# Mutating a minibinder against a short chain dehydrogenase

The target was a short chain dehydrogenase from Actinomycetes.

Target sequence: MFLPLLQRSSAPVVVNVSSALGSLGRMTDQETRQYAYRGMAYPASAAAVNMVTIKYAKAFPGIRINAVEPGYTRTDINGRRGGQPVEQGAEIIVRMARLGTDGPTGTYTDIDGPLAW

Starting binder: SEFFFFPLFLSIIFDGDKLVLTGNFGDDNEQFKSYLRRAKELLRERKKDEGDDRADFTMQVSSDGGTLTVEFDEDEKGSELAAEFIKLLFQIIQ

Backbone model:
Amino acid sequence: MFLPLLQRSSAPVVVNVSSALGSLGRMTDQETRQYAYRGMAYPASAAAVNMVTIKYAKAFPGIRINAVEPGYTRTDINGRRGGQPVEQGAEIIVRMARLGTDGPTGTYTDIDGPLAW
Amino acid sequence: SEFFFFPLFLSIIFDGDKLVLTGNFGDDNEQFKSYLRRAKELLRERKKDEGDDRADFTMQVSSDGGTLTVEFDEDEKGSELAAEFIKLLFQIIQ
Repeated sequence: MFLPLLQRSSAPVVVNVSSALGSLGRMTDQETRQYAYRGMAYPASAAAVNMVTIKYAKAFPGIRINAVEPGYTRTDINGRRGGQPVEQGAEIIVRMARLGTDGPTGTYTDIDGPLAW
Repeated sequence: SEFFFFPLFLSIIFDGDKLVLTGNFGDDNEQFKSYLRRAKELLRERKKDEGDDRADFTMQVSSDGGTLTVEFDEDEKGSELAAEFIKLLFQIIQ
């Protein structure tokens, strides 16, 4: 997070790129495809992004700061087959980047809506 | 097993028509700069294909302490260009 830039701007919007693999709720829920994921480093880094998002949104309540999962939202196979087109994967980033001052902050979402932490 | 994230942490900040990409790019961020250049080329090609061969836009990339800043012209067209740029960038990244 770049504090000097945020302090100079009149109304910046921050989108932190996270992943559904960083959701502790999903990683511990046997009904999700995240439960079966075996890697460690990437889920751990995404969970850290989620924590940073929460902490900064609390520290800067006048700034929209949200975590976003940009891809792999399909339920079945390996994200590749059930996933969204690449251009649609960036759509949630653009949507959350264009929030007004009355938009949500401190959230964790993909194109289909809220994700469990 | 990686999901095509390059930095450990990537943040995208929109401030009008200005994008700031920050994260842990390490000491050498040349690969990410090359992604930015390719996205710029694709955006320029798309605008030229739309019949506006004078649709040059100013896009500057600067680097400071692991942060890459992309700036577009200050107007509503710049905001639209920034949104399209992000979509193209994510196509190139994966």

Nothing was tested in the lab, so every structure and every effect on binding here is a model's prediction.

## 1. F14→V + E80→M + F90→M

Relative to the starting binder, our first baseline, these mutations left predicted binding about the same and were not kept. In the binder's first strand, V14 preserved the backbone hydrogen bond to target V13 and the packing on target A97. The pose shifted, and in the third helix M80 made no steady contact while M90 traded target P70 and I93 for V17.

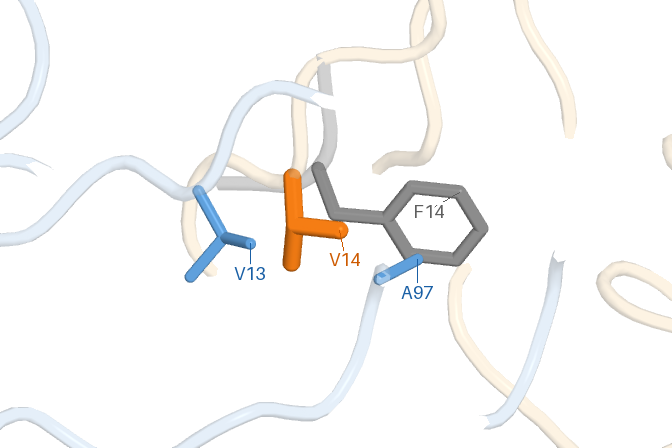
F14→V beside target V13 and A97, with the old side chain gray, the new one orange and target residues blue. Throughout, dashed lines are the polar contacts of just the one model drawn; the discussion ignores those that don't recur across predictions.

## 2. L8→V + K87→A + F90→L

This mutant gained predicted strength and became the baseline. The pose moved: binder L90 rested on target P70 and V86, A87 lay against target V86 and E87, and loop residue V8 only grazed target S45. Smaller side chains may have let the third helix settle better, though no single mutation can take the credit.

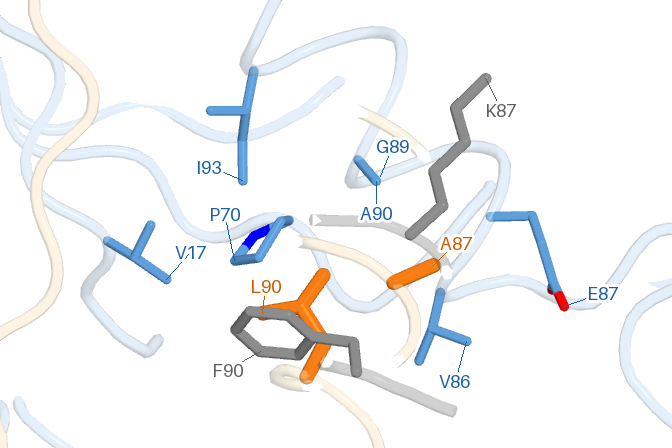
F90→L and K87→A near target P70, V86 and E87, with the old binder laid onto the new pose.

## 3. D15→E + L90→F

This pair was a predicted regression from the baseline. Binder D15 had formed a salt bridge with target R8, and L90 had packed on target P70 and V86. The mutant could not be placed reliably, so its contacts offered no explanation.

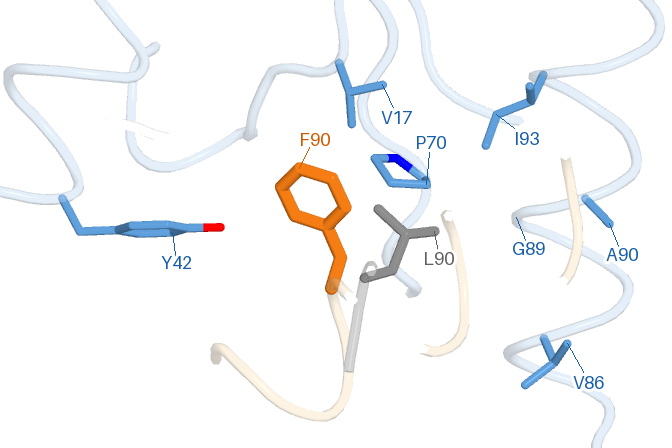
L90→F with target V17, P70, V86 and I93.

## 4. L19→M

L19→M brought no real change in computed affinity and was set aside. In the binder's second strand, leucine had brushed target V94 and A97, and methionine brushed V94 and R98. Such light contact probably gave little reason to prefer either hydrophobic side chain.

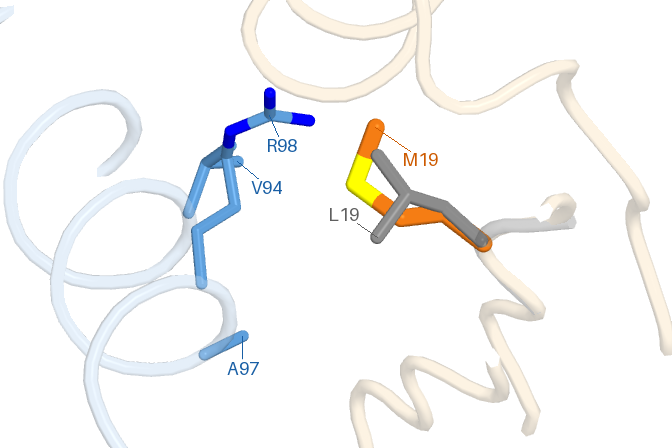
L19→M beside target V94, A97 and R98.

## 5. I12→V

I12→V strengthened the predicted association and was carried forward. Binder V12 kept the backbone hydrogen bond to target V15 and the packing on I93, but no longer reached A97. Elsewhere, binder E74 gained a salt bridge to target R98, and Q94 packed on target Y72. Valine suits a strand just as isoleucine does, and being a carbon smaller may have eased the fit.

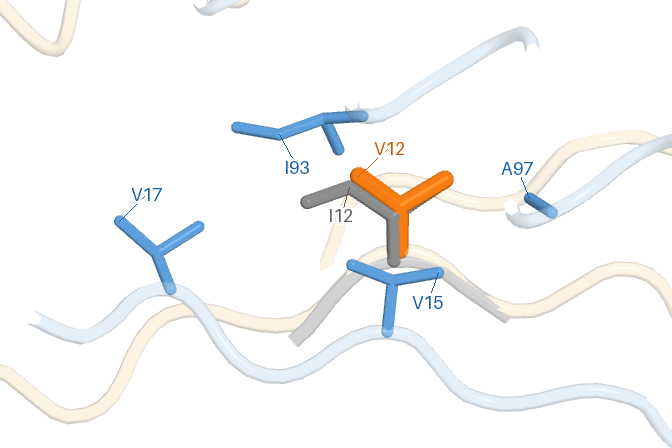
I12→V among target V15, V17, I93 and A97.

## 6. I13→F

The I13→F mutant lost predicted strength against the baseline. Both side chains packed on target L5 and V14, although binder Q94 lost its contact with target Y72. The local contacts did not explain the drop, but a rigid ring may fit here less well than a branched aliphatic group.

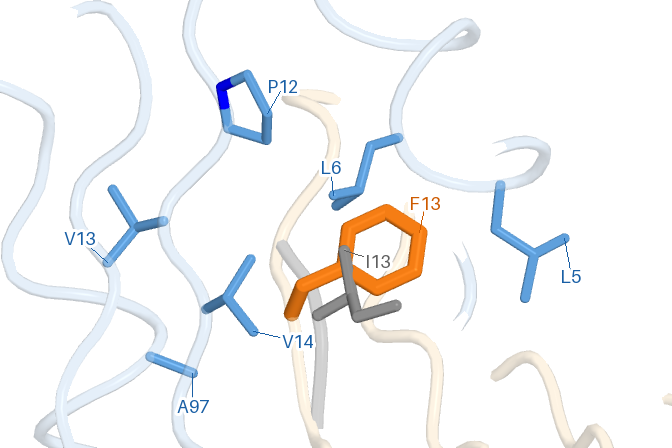
I13→F near target L5, L6 and V14.

## 7. S11→I + E74→V + L90→F

This combination was a large predicted step backward. Binder I11 packed on target F2 but gave up serine's hydrogen bond to N16, and V74 lost both the salt bridge and the backbone hydrogen bond to target R98. F90 lay on target V17 and P70 in a shifted pose. The missing polar bonds plausibly mattered, but their cost could not be separated from that of the ring.

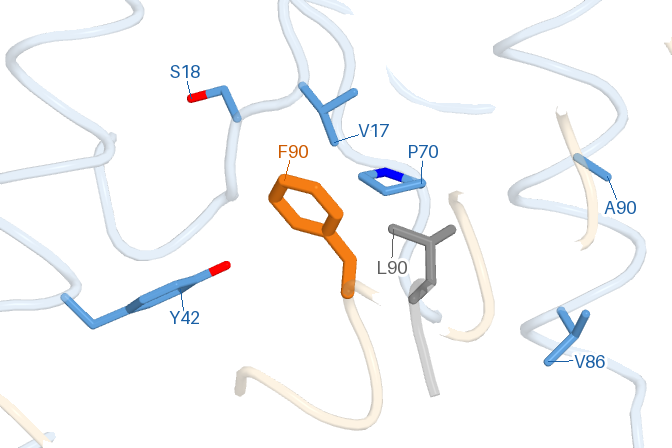
L90→F with target V17, P70 and V86.

## 8. L90→G

L90→G alone caused a large loss in predicted affinity. Leucine had covered target P70 and V86, whereas the glycine mutant found no dependable pose. Glycine removes that hydrophobic packing and tends to destabilize helices, and either effect could have contributed.

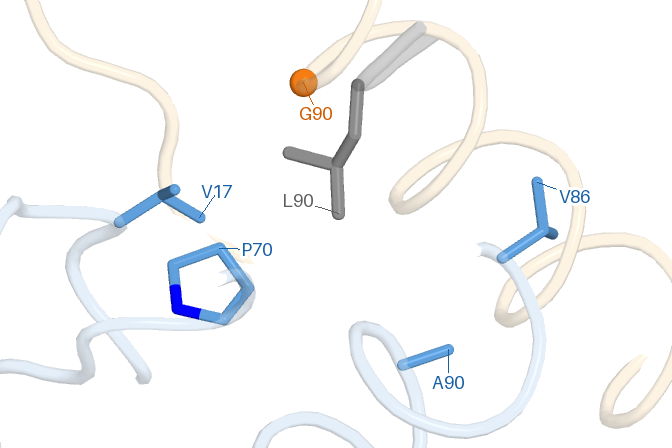
L90→G opposite target V17, P70, V86 and A90.

## 9. F9→M + I93→M

Together these strengthened the modelled association, giving a new baseline. Binder M9 kept phenylalanine's contacts with target V49 and V52 and exchanged M1 for N16, while P7 gained packing on target V52 and L19 on target R98. Binder position 93 had no steady contact before or after. Flexible methionine may suit the surface under position 9, but neither mutation was tried alone.

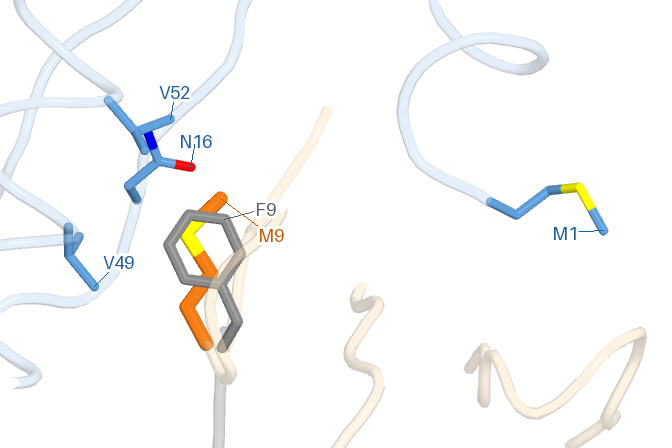
F9→M with target M1, N16, V49 and V52.

## 10. P7→V + I13→F

This mutant bound more weakly than the baseline in the prediction. In the binder's loop, position 7 moved from target V52 to A48. F13 touched target L6 in place of F2, and binder D15 lost its backbone hydrogen bond to target S9. I13→F had already hurt by itself, so the proline's role stayed unclear.

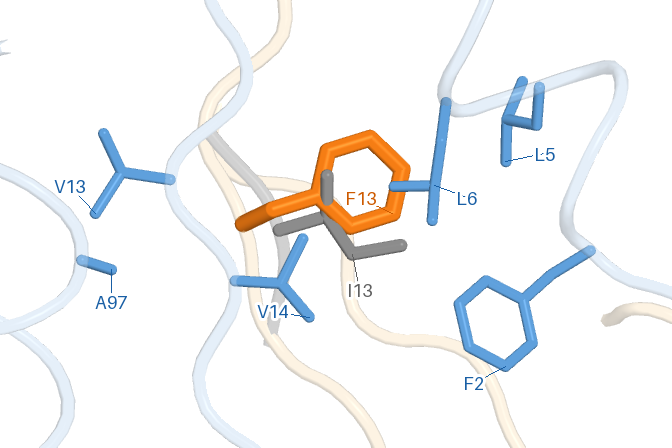
I13→F near target F2, L5, L6 and V14.

## 11. D15→E

D15→E was a computed regression. Aspartate, in the loop after the binder's first strand, had made a salt bridge to target R8 and a backbone hydrogen bond to S9. Glutamate made neither and only skimmed target L5, R8, S9 and P12. The charge was unchanged, so the extra carbon probably spoiled the geometry.

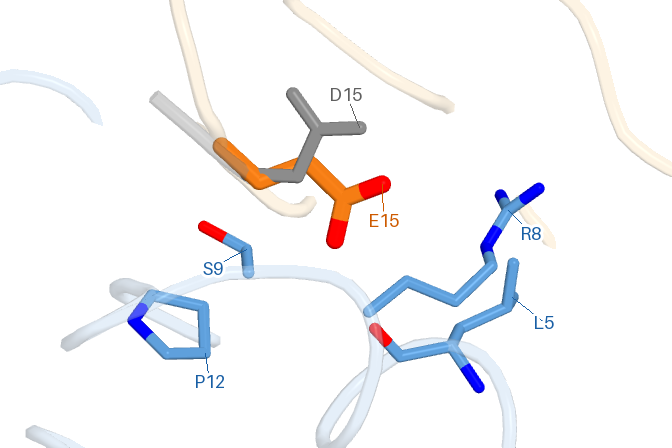
D15→E beside target L5, R8, S9 and P12.

## 12. I13→F + N29→E + A83→K

These mutations lowered predicted affinity. Binder F13 kept target V14 but exchanged F2 and L5 for L6, and its neighbor F14 lost the backbone hydrogen bond to target V13. Binder position 83 moved from target E91 to V94, while position 29 stayed clear of the interface. The disturbed strand pairing fit the earlier trouble with I13→F.

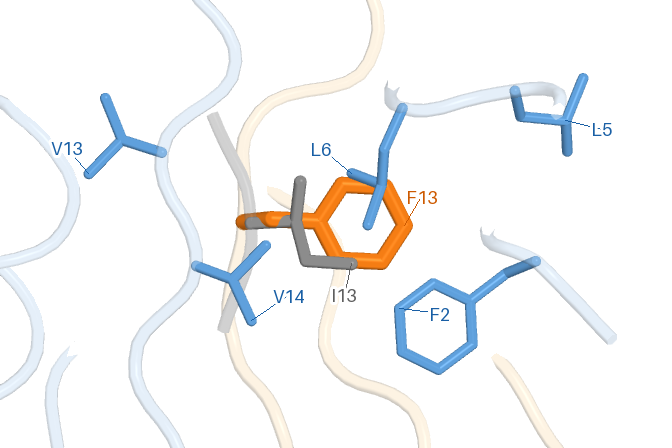
I13→F with target F2, L5, L6, V13 and V14.

## 13. A83→K

By itself, A83→K did not appreciably alter the predicted association, so alanine stayed. From the binder's third helix, lysine added a salt bridge to target E91 and packing on A90 and V94. Binder P7, M9 and L19 lost contacts, however, which may have offset the gain.

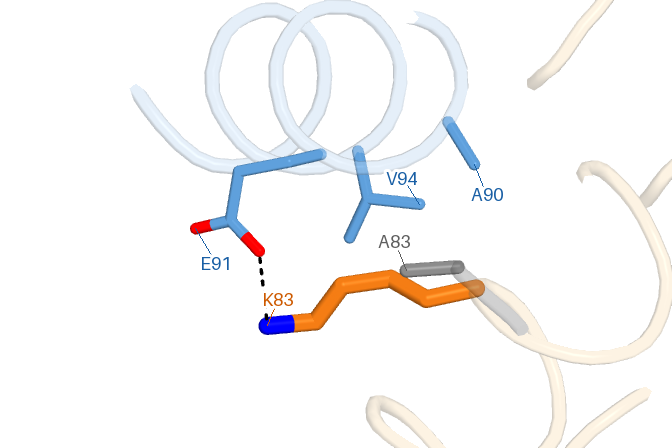
A83→K against target A90, E91 and V94.

## 14. L19→K + A82→S + L90→K

This mutant lost much of the baseline's predicted strength. Binder L19 had packed on target R98, A82 had grazed V94, and L90 had sat on P70 and V86. No trustworthy pose emerged. A charge on the hydrophobic patch under position 90 was a likely culprit, though lysine at 19 could also have repelled target R98.

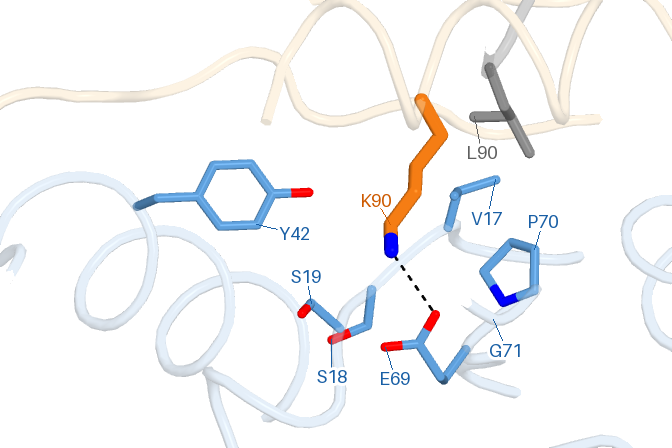
L90→K near target V17, Y42, E69 and P70.

## 15. Q31→V

Q31→V amounted to no predicted change, and the baseline stood. This position in the binder's first helix made no steady target contact with either side chain, which probably explains the indifference.

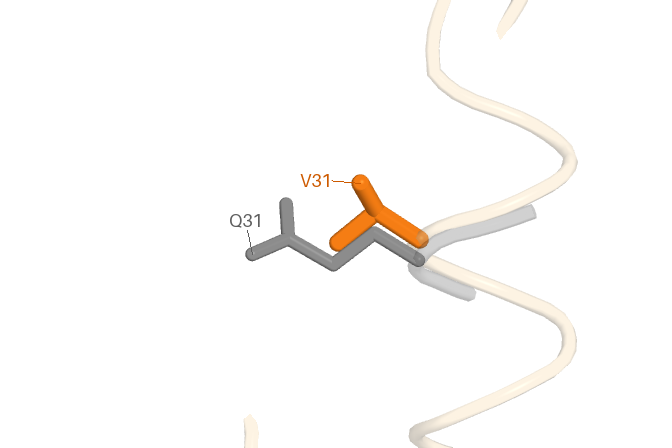
Q31→V, with no target residue close enough to be drawn.

## 16. E74→R + A87→K + Q91→V

Computed affinity fell sharply for this mutant. Binder R74 kept the backbone hydrogen bond to target R98 but replaced a salt bridge with like charges. V91 lost glutamine's hydrogen bond to target E87 and most of its contact with V86. K87 did form a salt bridge to target E87, but the combination still fared badly.

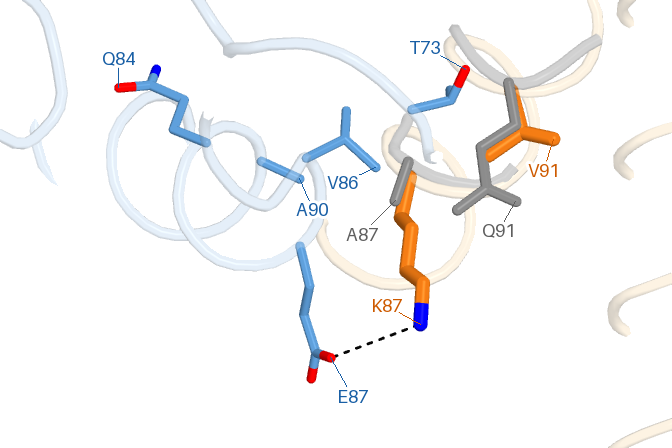
A87→K and Q91→V near target T73, V86 and E87.

## 17. F4→E

F4→E left the predicted association essentially unchanged and was not adopted. Neither side chain at this binder loop position held a steady target contact. Neighboring F3 picked up target Y56 and F60 without evident benefit.

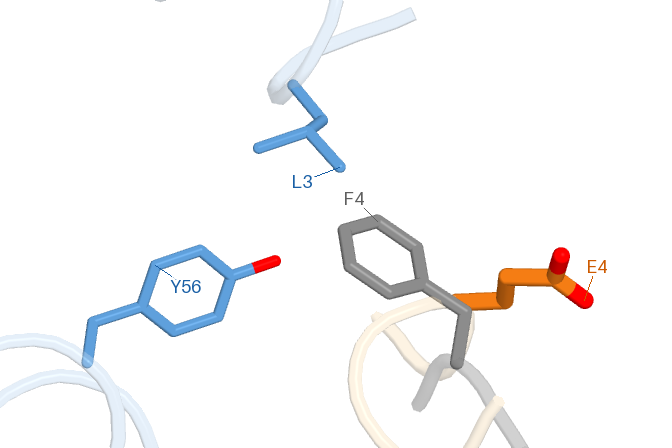
F4→E near target L3 and Y56.

## 18. A83→V

The A83→V mutant roughly matched the baseline's predicted strength, and alanine again stayed. Valine extended the packing from target E91 to A90 and V94. As with lysine, touching more of this target helix brought no clear reward.

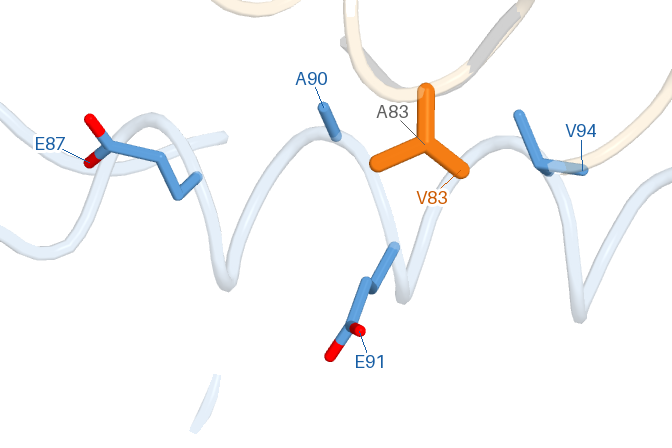
A83→V against target A90, E91 and V94.

## What the target wants

The best design was mutant 9, carrying L8→V + F9→M + I12→V + K87→A + F90→L + I93→M. It was predicted to bind far better than the starting binder, with a confidently modelled interface.

Final binder: SEFFFFPVMLSVIFDGDKLVLTGNFGDDNEQFKSYLRRAKELLRERKKDEGDDRADFTMQVSSDGGTLTVEFDEDEKGSELAAEFIALLLQIMQ

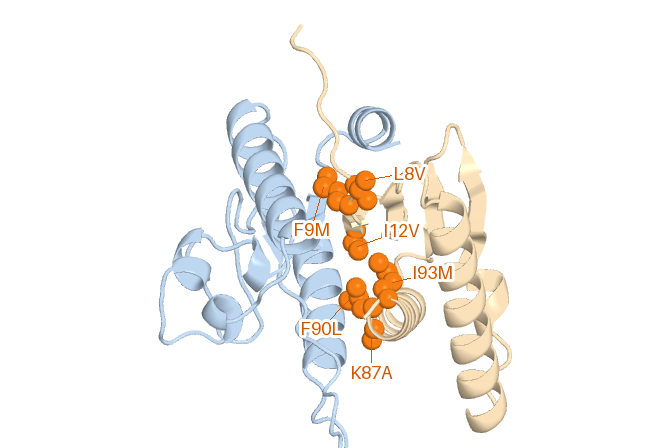
The final complex, with the target pale blue, the binder pale orange and the side chains that differ from the start as orange spheres.

The predictions favor a binder strand paired with the target's, with backbone hydrogen bonds from binder L10, V12 and F14 to target V17, V15 and V13. Along it, they prefer valine to isoleucine at 12 and isoleucine to phenylalanine at 13. Just before it, binder M9 covers target V49 and V52.

On the binder's third helix, they favor a medium-sized hydrophobic side chain at 90, such as leucine, over target P70 and V86. Glycine there was heavily penalized, as was a combination containing lysine. Alanine is enough at 83.

Among polar contacts, the clearest preference is for aspartate at binder 15, facing target R8 and S9, where even glutamate fell short. Binder S11, E74 and Q91, bonded to target N16, R98 and E87 respectively, also look worth keeping, though they were only changed in combinations. Overall, the predictions favor close-fitting side chains and intact polar bonds, and disfavor a ring at 13 or an empty or charged position 90.